The target is the putative HTH-type transcriptional regulator YtcD, from Bacillota.

Target sequence: MNKDIIEKFPNQRKRQKDFKCSIGFAMTVIGSKWRAIILWYILKNDPIRYGELKKSIPNISHKILSQELKTLEMDALIERIAYATIPPKVEYIPTDRGKSLENILTELCLWGKKYMNS

Starting minibinder sequence: SYIEEIEEIIRDAIRKVRRYIRFAIEVIKKAKRSGGDKEVIKRAIVSLKPAKKIIVHIINRAKEKIASVIERMLQ

Predicted structure:
Amino acid sequence: MNKDIIEKFPNQRKRQKDFKCSIGFAMTVIGSKWRAIILWYILKNDPIRYGELKKSIPNISHKILSQELKTLEMDALIERIAYATIPPKVEYIPTDRGKSLENILTELCLWGKKYMNS
Amino acid sequence: SYIEEIEEIIRDAIRKVRRYIRFAIEVIKKAKRSGGDKEVIKRAIVSLKPAKKIIVHIINRAKEKIASVIERMLQ
């Protein structure tokens, strides 16, 4: 455990313990099967409702989408906005931290497109 | 083209803002139909506070996206 690192990101010390390099740290944040994809769809379609997001990402289960949205919210990459109406409405938008990943994910998308069409 | 990108950003923002305006109108109409006293309508308006935040967000995001297109166009 590296105790000299000042915590700046949620669970930063735990994440640093598992990975010593900066790209490894980044993968603890966006490296799950669905998390980068979910964040990408929110960045491109914000504000977006849960149902719209579920429909936009084929083959993702309700359980996994809910878990990943909670993780993204706890990591302060997205904000969940709830209306106190009947019925209630919930929207997702990216935070400034979430938006800081937009160019990175765009470049990843462009890289993928090269090989998808080659 | 860059112009088509900007046009789509604006069109998307207008569509989204219109959706949230229509949602707000329906909430107020529902409150009015439910007896519509001053206090019920006030609570409906308060419950729509997040819609204002989201509309501001939509506008700011469109501005950010247009600025990004202009930066690429001028390179």

All structures and shifts in binding described here are computed, not measured.

The first round makes Ser47Ile and Arg61Gly in the binder's second helix. Ser47 grazes target Tyr83, Ala84 and Thr85, while Arg61 forms salt bridges with target Asp46 and Glu102, lies against Lys99 and hydrogen-bonds to the Leu43 backbone. The variant is predicted to associate about as readily as the starting design, which remains the incumbent. Ile47 rests on target Ala84, and Gly61 makes no lasting contact. Either the arginine's network is worth less than it looks, or the isoleucine offsets its loss.

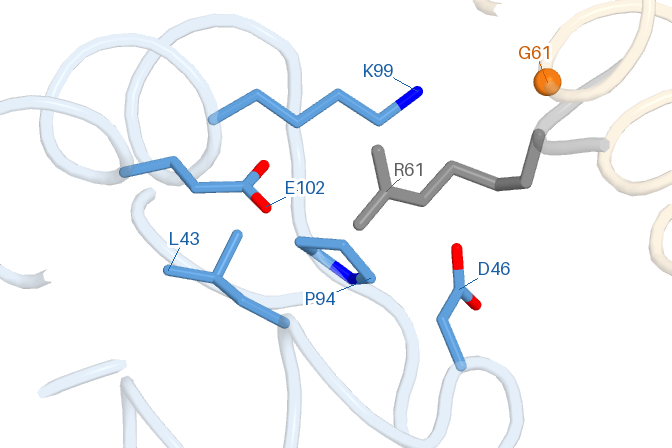
Arg61Gly beside target Leu43, Asp46, Lys99 and Glu102, with the old side chain gray, the new residue orange and the target's residues blue. These views use one predicted model apiece and draw its polar contacts as dashes; the description keeps to bonds found in a majority of the models.

Round two pairs Arg61Ile with His57Val, one turn away, where the histidine hydrogen-bonds to target Asp46 and touches Ile93. The changes seem to hurt predicted binding badly and are dropped. No reliable bound structure emerges. Since Arg61 could be spared before, suspicion falls on losing the histidine, though two β-branched residues may also weaken the helix.

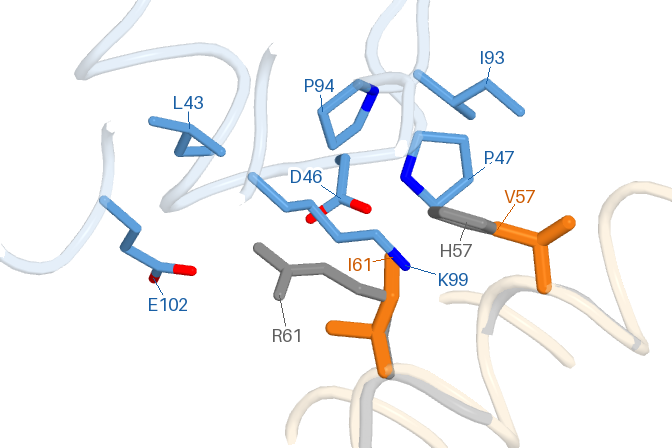
Arg61Ile and His57Val, overlaid on the earlier design's pose, near target Asp46, Ile93 and Glu102.

Round three combines Arg61Leu with Phe23Met in the first helix, where the ring lies against target Tyr83, Thr85 and Lys89. Under these changes, modelled binding is worse, and the incumbent stands. Met23 keeps only target Tyr83, and Leu61 touches Asp46 without pairing with its charge. Either loss could contribute.

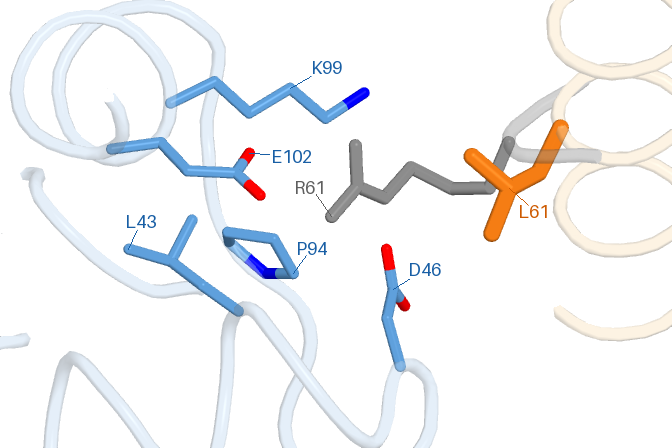
Arg61Leu near target Asp46, Lys99 and Glu102.

Round four replaces the same ring through Phe23Leu and adds Lys53Gly, removing a second-helix lysine that pairs with target Glu79 and leans on Ile81. The prediction classes this mutant as affinity-reducing, and it is set aside. Its placement on the target is uncertain, but a mid-helix glycine plausibly costs both the salt bridge and helical stability.

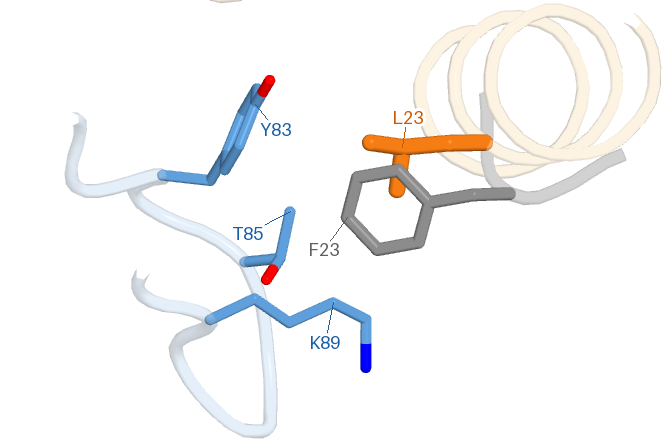
Phe23Leu near target Tyr83, Thr85 and Lys89.

Round five makes Arg19Lys and Pro50Asn. Arg19, in the first helix, pairs with target Glu52 but sits near the like charge of Arg49; Pro50, in the second, touches target Ile81 and Tyr83. What the changes do is boost predicted binding, and both are kept. Lys19 has no steady partner. Asn50 retains the proline's contacts and hydrogen-bonds to the target's Ala82 backbone, while binder Arg43 and Val46 settle against target Ala84. The new bond, reduced repulsion or a more regular helix could each account for the gain.

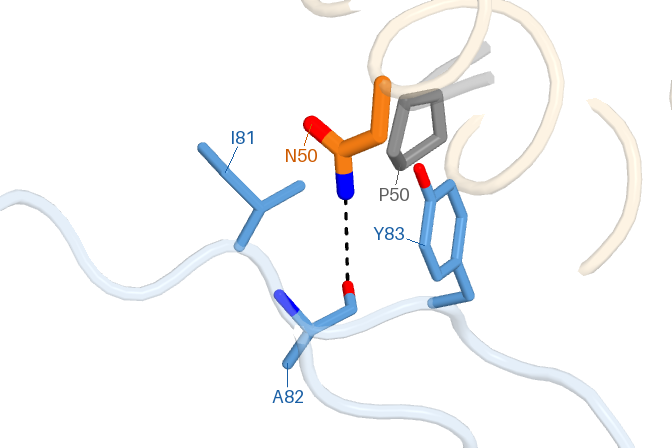
Pro50Asn near target Ile81, Ala82 and Tyr83.

Round six brings Phe23Leu together with Ile58Val. Phe23 now touches target Tyr83 and Thr85, and Ile58, in the second helix, touches target Pro47. In the presence of both changes, computed binding appears essentially unaffected, so neither is adopted. The smaller side chains keep those partners, and binder Lys19 gains a salt bridge to target Glu91 as other contacts come and go. Tolerance of leucine here suggests that Lys53Gly was the greater liability in round four.

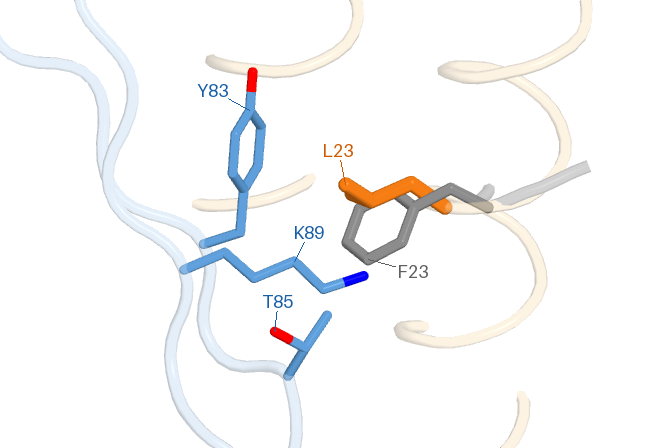
Phe23Leu beside target Tyr83, Thr85 and Lys89.

Round seven makes Val46Tyr and His57Lys in the second helix. Val46 touches target Ala84, while His57 bonds to target Asp46 and lies against Ile93 and Pro94. The variant is predicted to associate far less readily than the incumbent and is discarded. Its bound arrangement cannot be trusted. Tyrosine may crowd the target loop, or flexible lysine may fail to reproduce the histidine ring's fit.

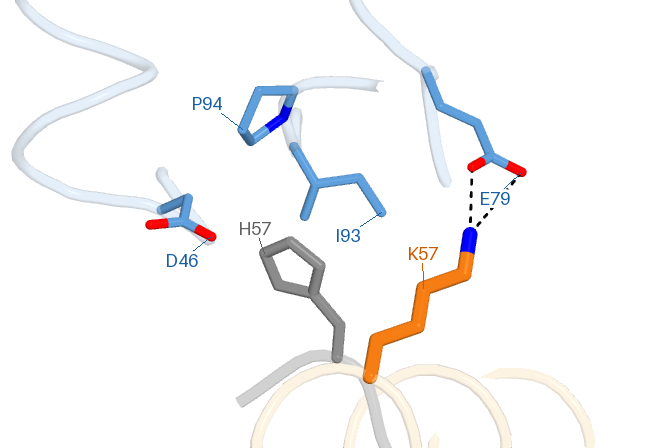
His57Lys near target Asp46, Ile93 and Pro94.

Round eight tries Asn50Ile and Val56Ile. Asn50 holds the target's Ala82 backbone and touches Ile81 and Tyr83; Val56 has no regular target contact. The changes seem to hurt modelled binding and are not kept. Ile50 meets only target Tyr83, Ile56 meets nothing, and binder Arg43, Lys53 and His57 each lose a packing contact. The lost hydrogen bond and looser fit may both matter, but neither change can be blamed alone.

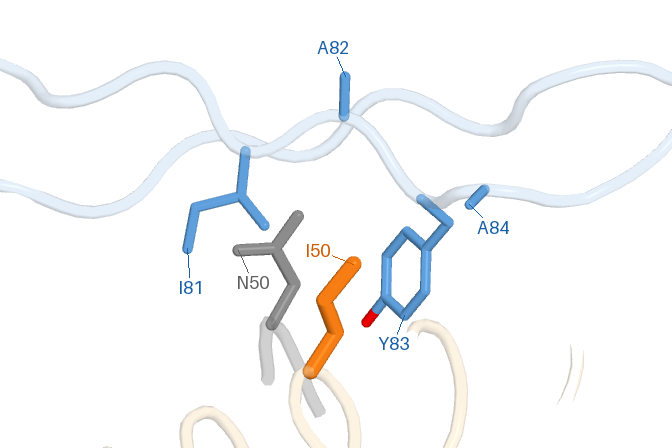
Asn50Ile near target Ile81, Ala82, Tyr83 and Ala84.

Round nine makes Ser47Asn and Ile54Met in the second helix. Ser47 by now hydrogen-bonds to the target's Ala84 backbone, and Ile54 rests on target Pro47 and Ile81. Under these changes, predicted binding is better, and the variant becomes the incumbent. Asn47 keeps the bond and also packs against that alanine, while Met54 reaches target Pro47 and Ile93. Both longer side chains may fit the surface more closely.

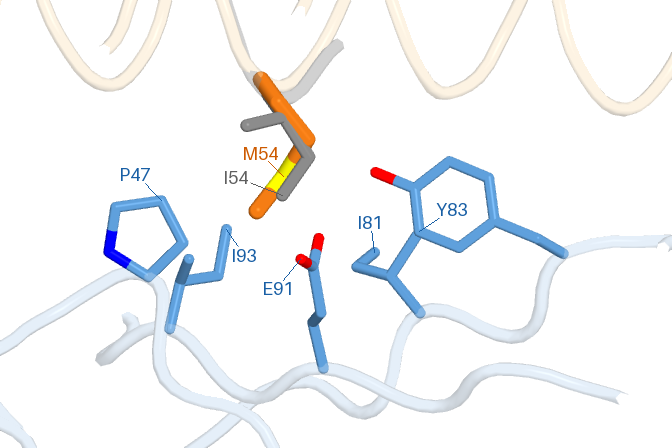
Ile54Met near target Pro47, Ile81 and Ile93.

Round ten introduces Lys16Ala and Phe23Ala in the first helix. Lys16 hydrogen-bonds to the target's Asp46 backbone, and Phe23 covers target Tyr83 and Thr85. The mutant is computed to be strongly affinity-reducing and is rejected. Neither alanine holds a contact, and binder Ile58 parts from target Pro47. Methyl groups are probably too short to replace these two anchors.

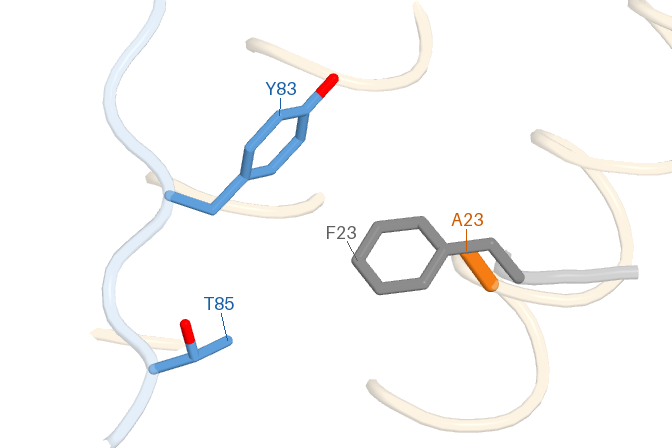
Phe23Ala near target Tyr83 and Thr85.

Round eleven couples Ser1Gly, at the binder's free tip, with Asn50Ile, where the asparagine still touches target Ile81 and Tyr83 and bonds to Ala82. What the pair does is leave predicted binding much as it was, and the incumbent stays. Ile50 loses the bond but keeps both packing partners, and Met54 replaces binder Lys53 against target Ile81. With methionine nearby, nonpolar contact may make up for the bond.

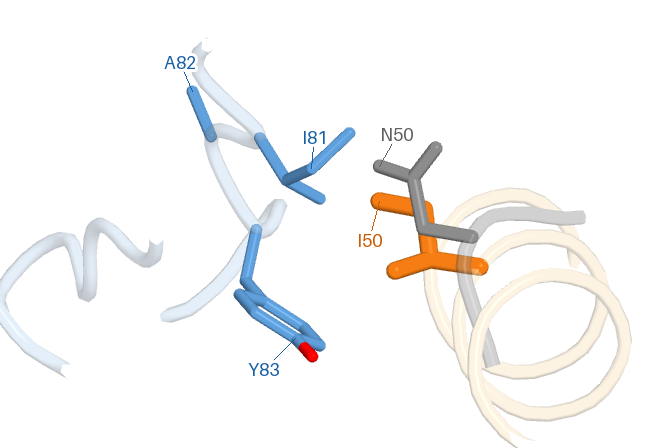
Asn50Ile near target Ile81, Ala82 and Tyr83.

Round twelve replaces that same asparagine, joining Asn50Ile to Ile58Val, which trims the side chain resting on target Pro47. In their presence, modelled binding appears enhanced, and both are carried forward. Ile50 lies on target Ile81 and Tyr83, and Val58 keeps Pro47. Binder Met54 shifts from target Ile93 to Ile81, and binder Lys19 pairs with target Glu91. Neither change brought a gain in its earlier pairings, so the benefit may depend on how binder positions 50, 54 and 58 fit together.

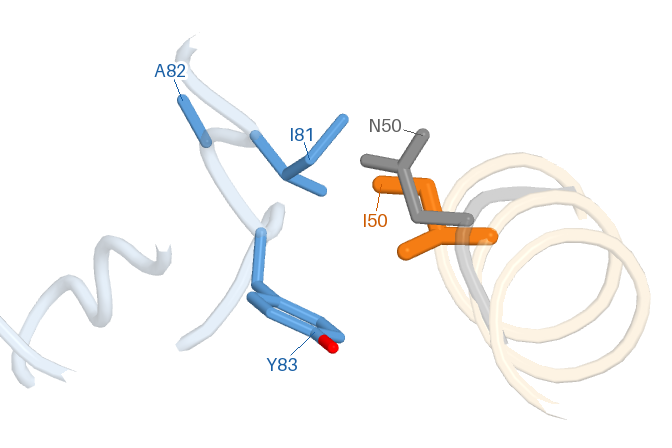
Asn50Ile beside target Ile81, Ala82 and Tyr83.

Round thirteen makes Lys16Tyr and Ile50Leu, altering the residues that meet the target's Asp46 backbone and its Ile81 and Tyr83, respectively. The variant is expected to associate about as readily as the incumbent, which is retained. Tyr16 touches target Pro47 and bonds to its backbone, while Leu50 keeps both partners. These look like even exchanges.

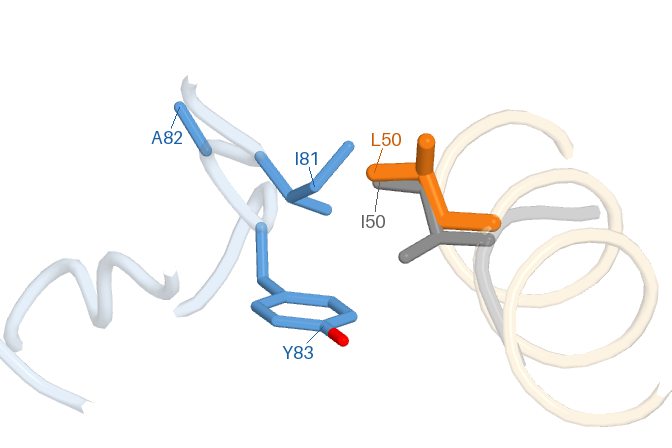
Ile50Leu near target Ile81, Ala82 and Tyr83.

Round fourteen tries Ala24Ile and Lys65His. Ala24, in the first helix, has no steady target contact; Lys65, in the second, pairs with target Asp46. The changes seem to do little to predicted binding and are left behind. Ile24 stays out of contact, and His65 hydrogen-bonds to target Glu102, perhaps trading one peripheral polar interaction for another.

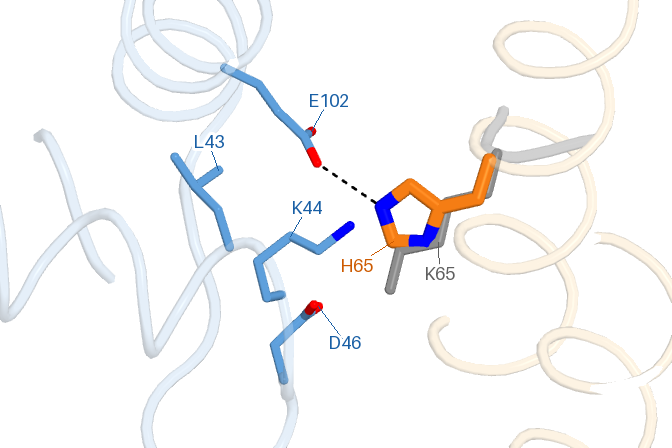
Lys65His near target Asp46 and Glu102.

Round fifteen makes Lys30Glu, at a first-helix site with no lasting partner, and Val46Ile, where the valine touches target Ala84. Under these changes, computed binding is about the same, and the incumbent holds. Glu30 finds no partner either and Ile46 meets the same alanine, so the reversed charge and extra carbon apparently have little to act on.

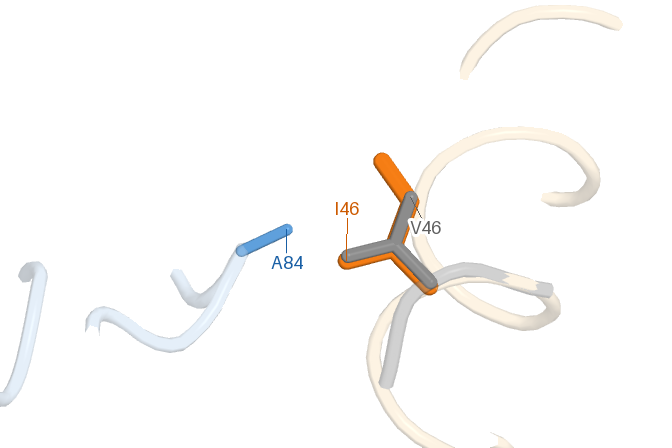
Val46Ile near target Ala84.

Round sixteen makes Tyr20Met and His57Ile. Tyr20, in the first helix, touches target Pro47 and hydrogen-bonds to Glu91; His57 bonds to target Asp46 and touches Pro47 and Ile93. The prediction classes the mutant as affinity-reducing, and it is dropped. Met20 lies on target Tyr83, Ile57 only brushes Ile93, and binder Lys19 loses its salt bridge. A likely reason is that neither replacement can donate a hydrogen bond to the target's carboxylates.

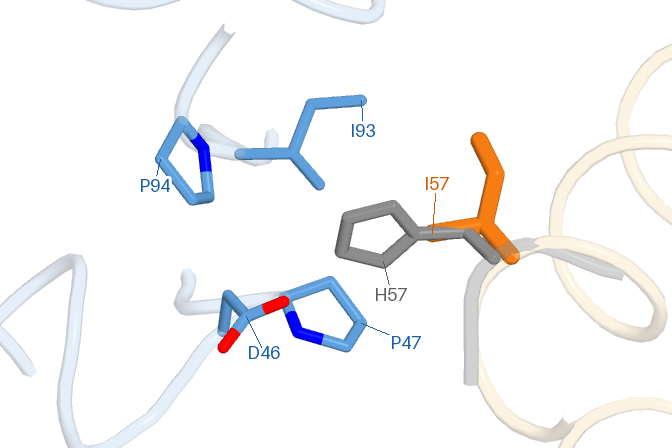
His57Ile near target Asp46, Pro47 and Ile93.

The best design is therefore that of round twelve, carrying Arg19Lys, Ser47Asn, Pro50Ile, Ile54Met and Ile58Val. It is predicted to bind far better than the start, and its interface is modelled with confidence.

Final sequence: SYIEEIEEIIRDAIRKVRKYIRFAIEVIKKAKRSGGDKEVIKRAIVNLKIAKKMIVHVINRAKEKIASVIERMLQ

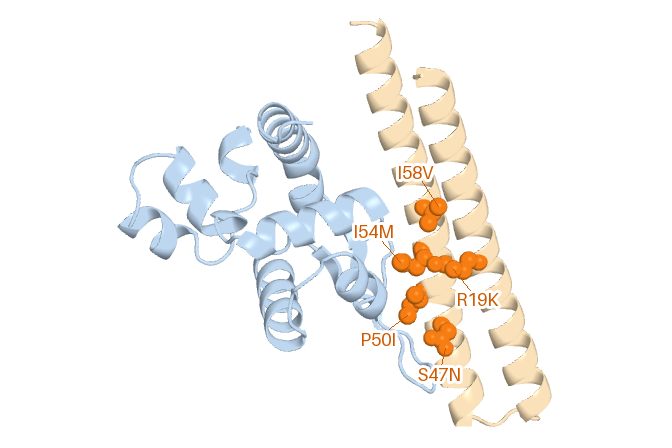
The final complex, with the target pale blue, the binder pale orange and side chains that differ from the start as orange spheres.

The predictions favor a nonpolar stripe at binder positions 50, 54 and 58 over target Pro47, Ile81 and Tyr83, best filled here by isoleucine, methionine and valine together. Position 23 suits a large hydrophobic residue, phenylalanine or leucine, against target Tyr83 and Thr85. Around this core, they favor side chains that both pack and donate hydrogen bonds: Tyr20 to target Glu91, His57 to target Asp46 and Asn47 to the target's Ala84 backbone. Lysines at 19 and 53 complement target Glu91 and Glu79, and either lysine or tyrosine at 16 reaches the target's backbone.

Binder positions 1, 24, 30 and 65 appear tolerant, and Arg61 may matter less than its contacts suggest. The changes to avoid, each seen only alongside another, are replacing His57, removing the Tyr20 hydrogen bond, cutting positions 16 and 23 back to alanine, and putting glycine at 53.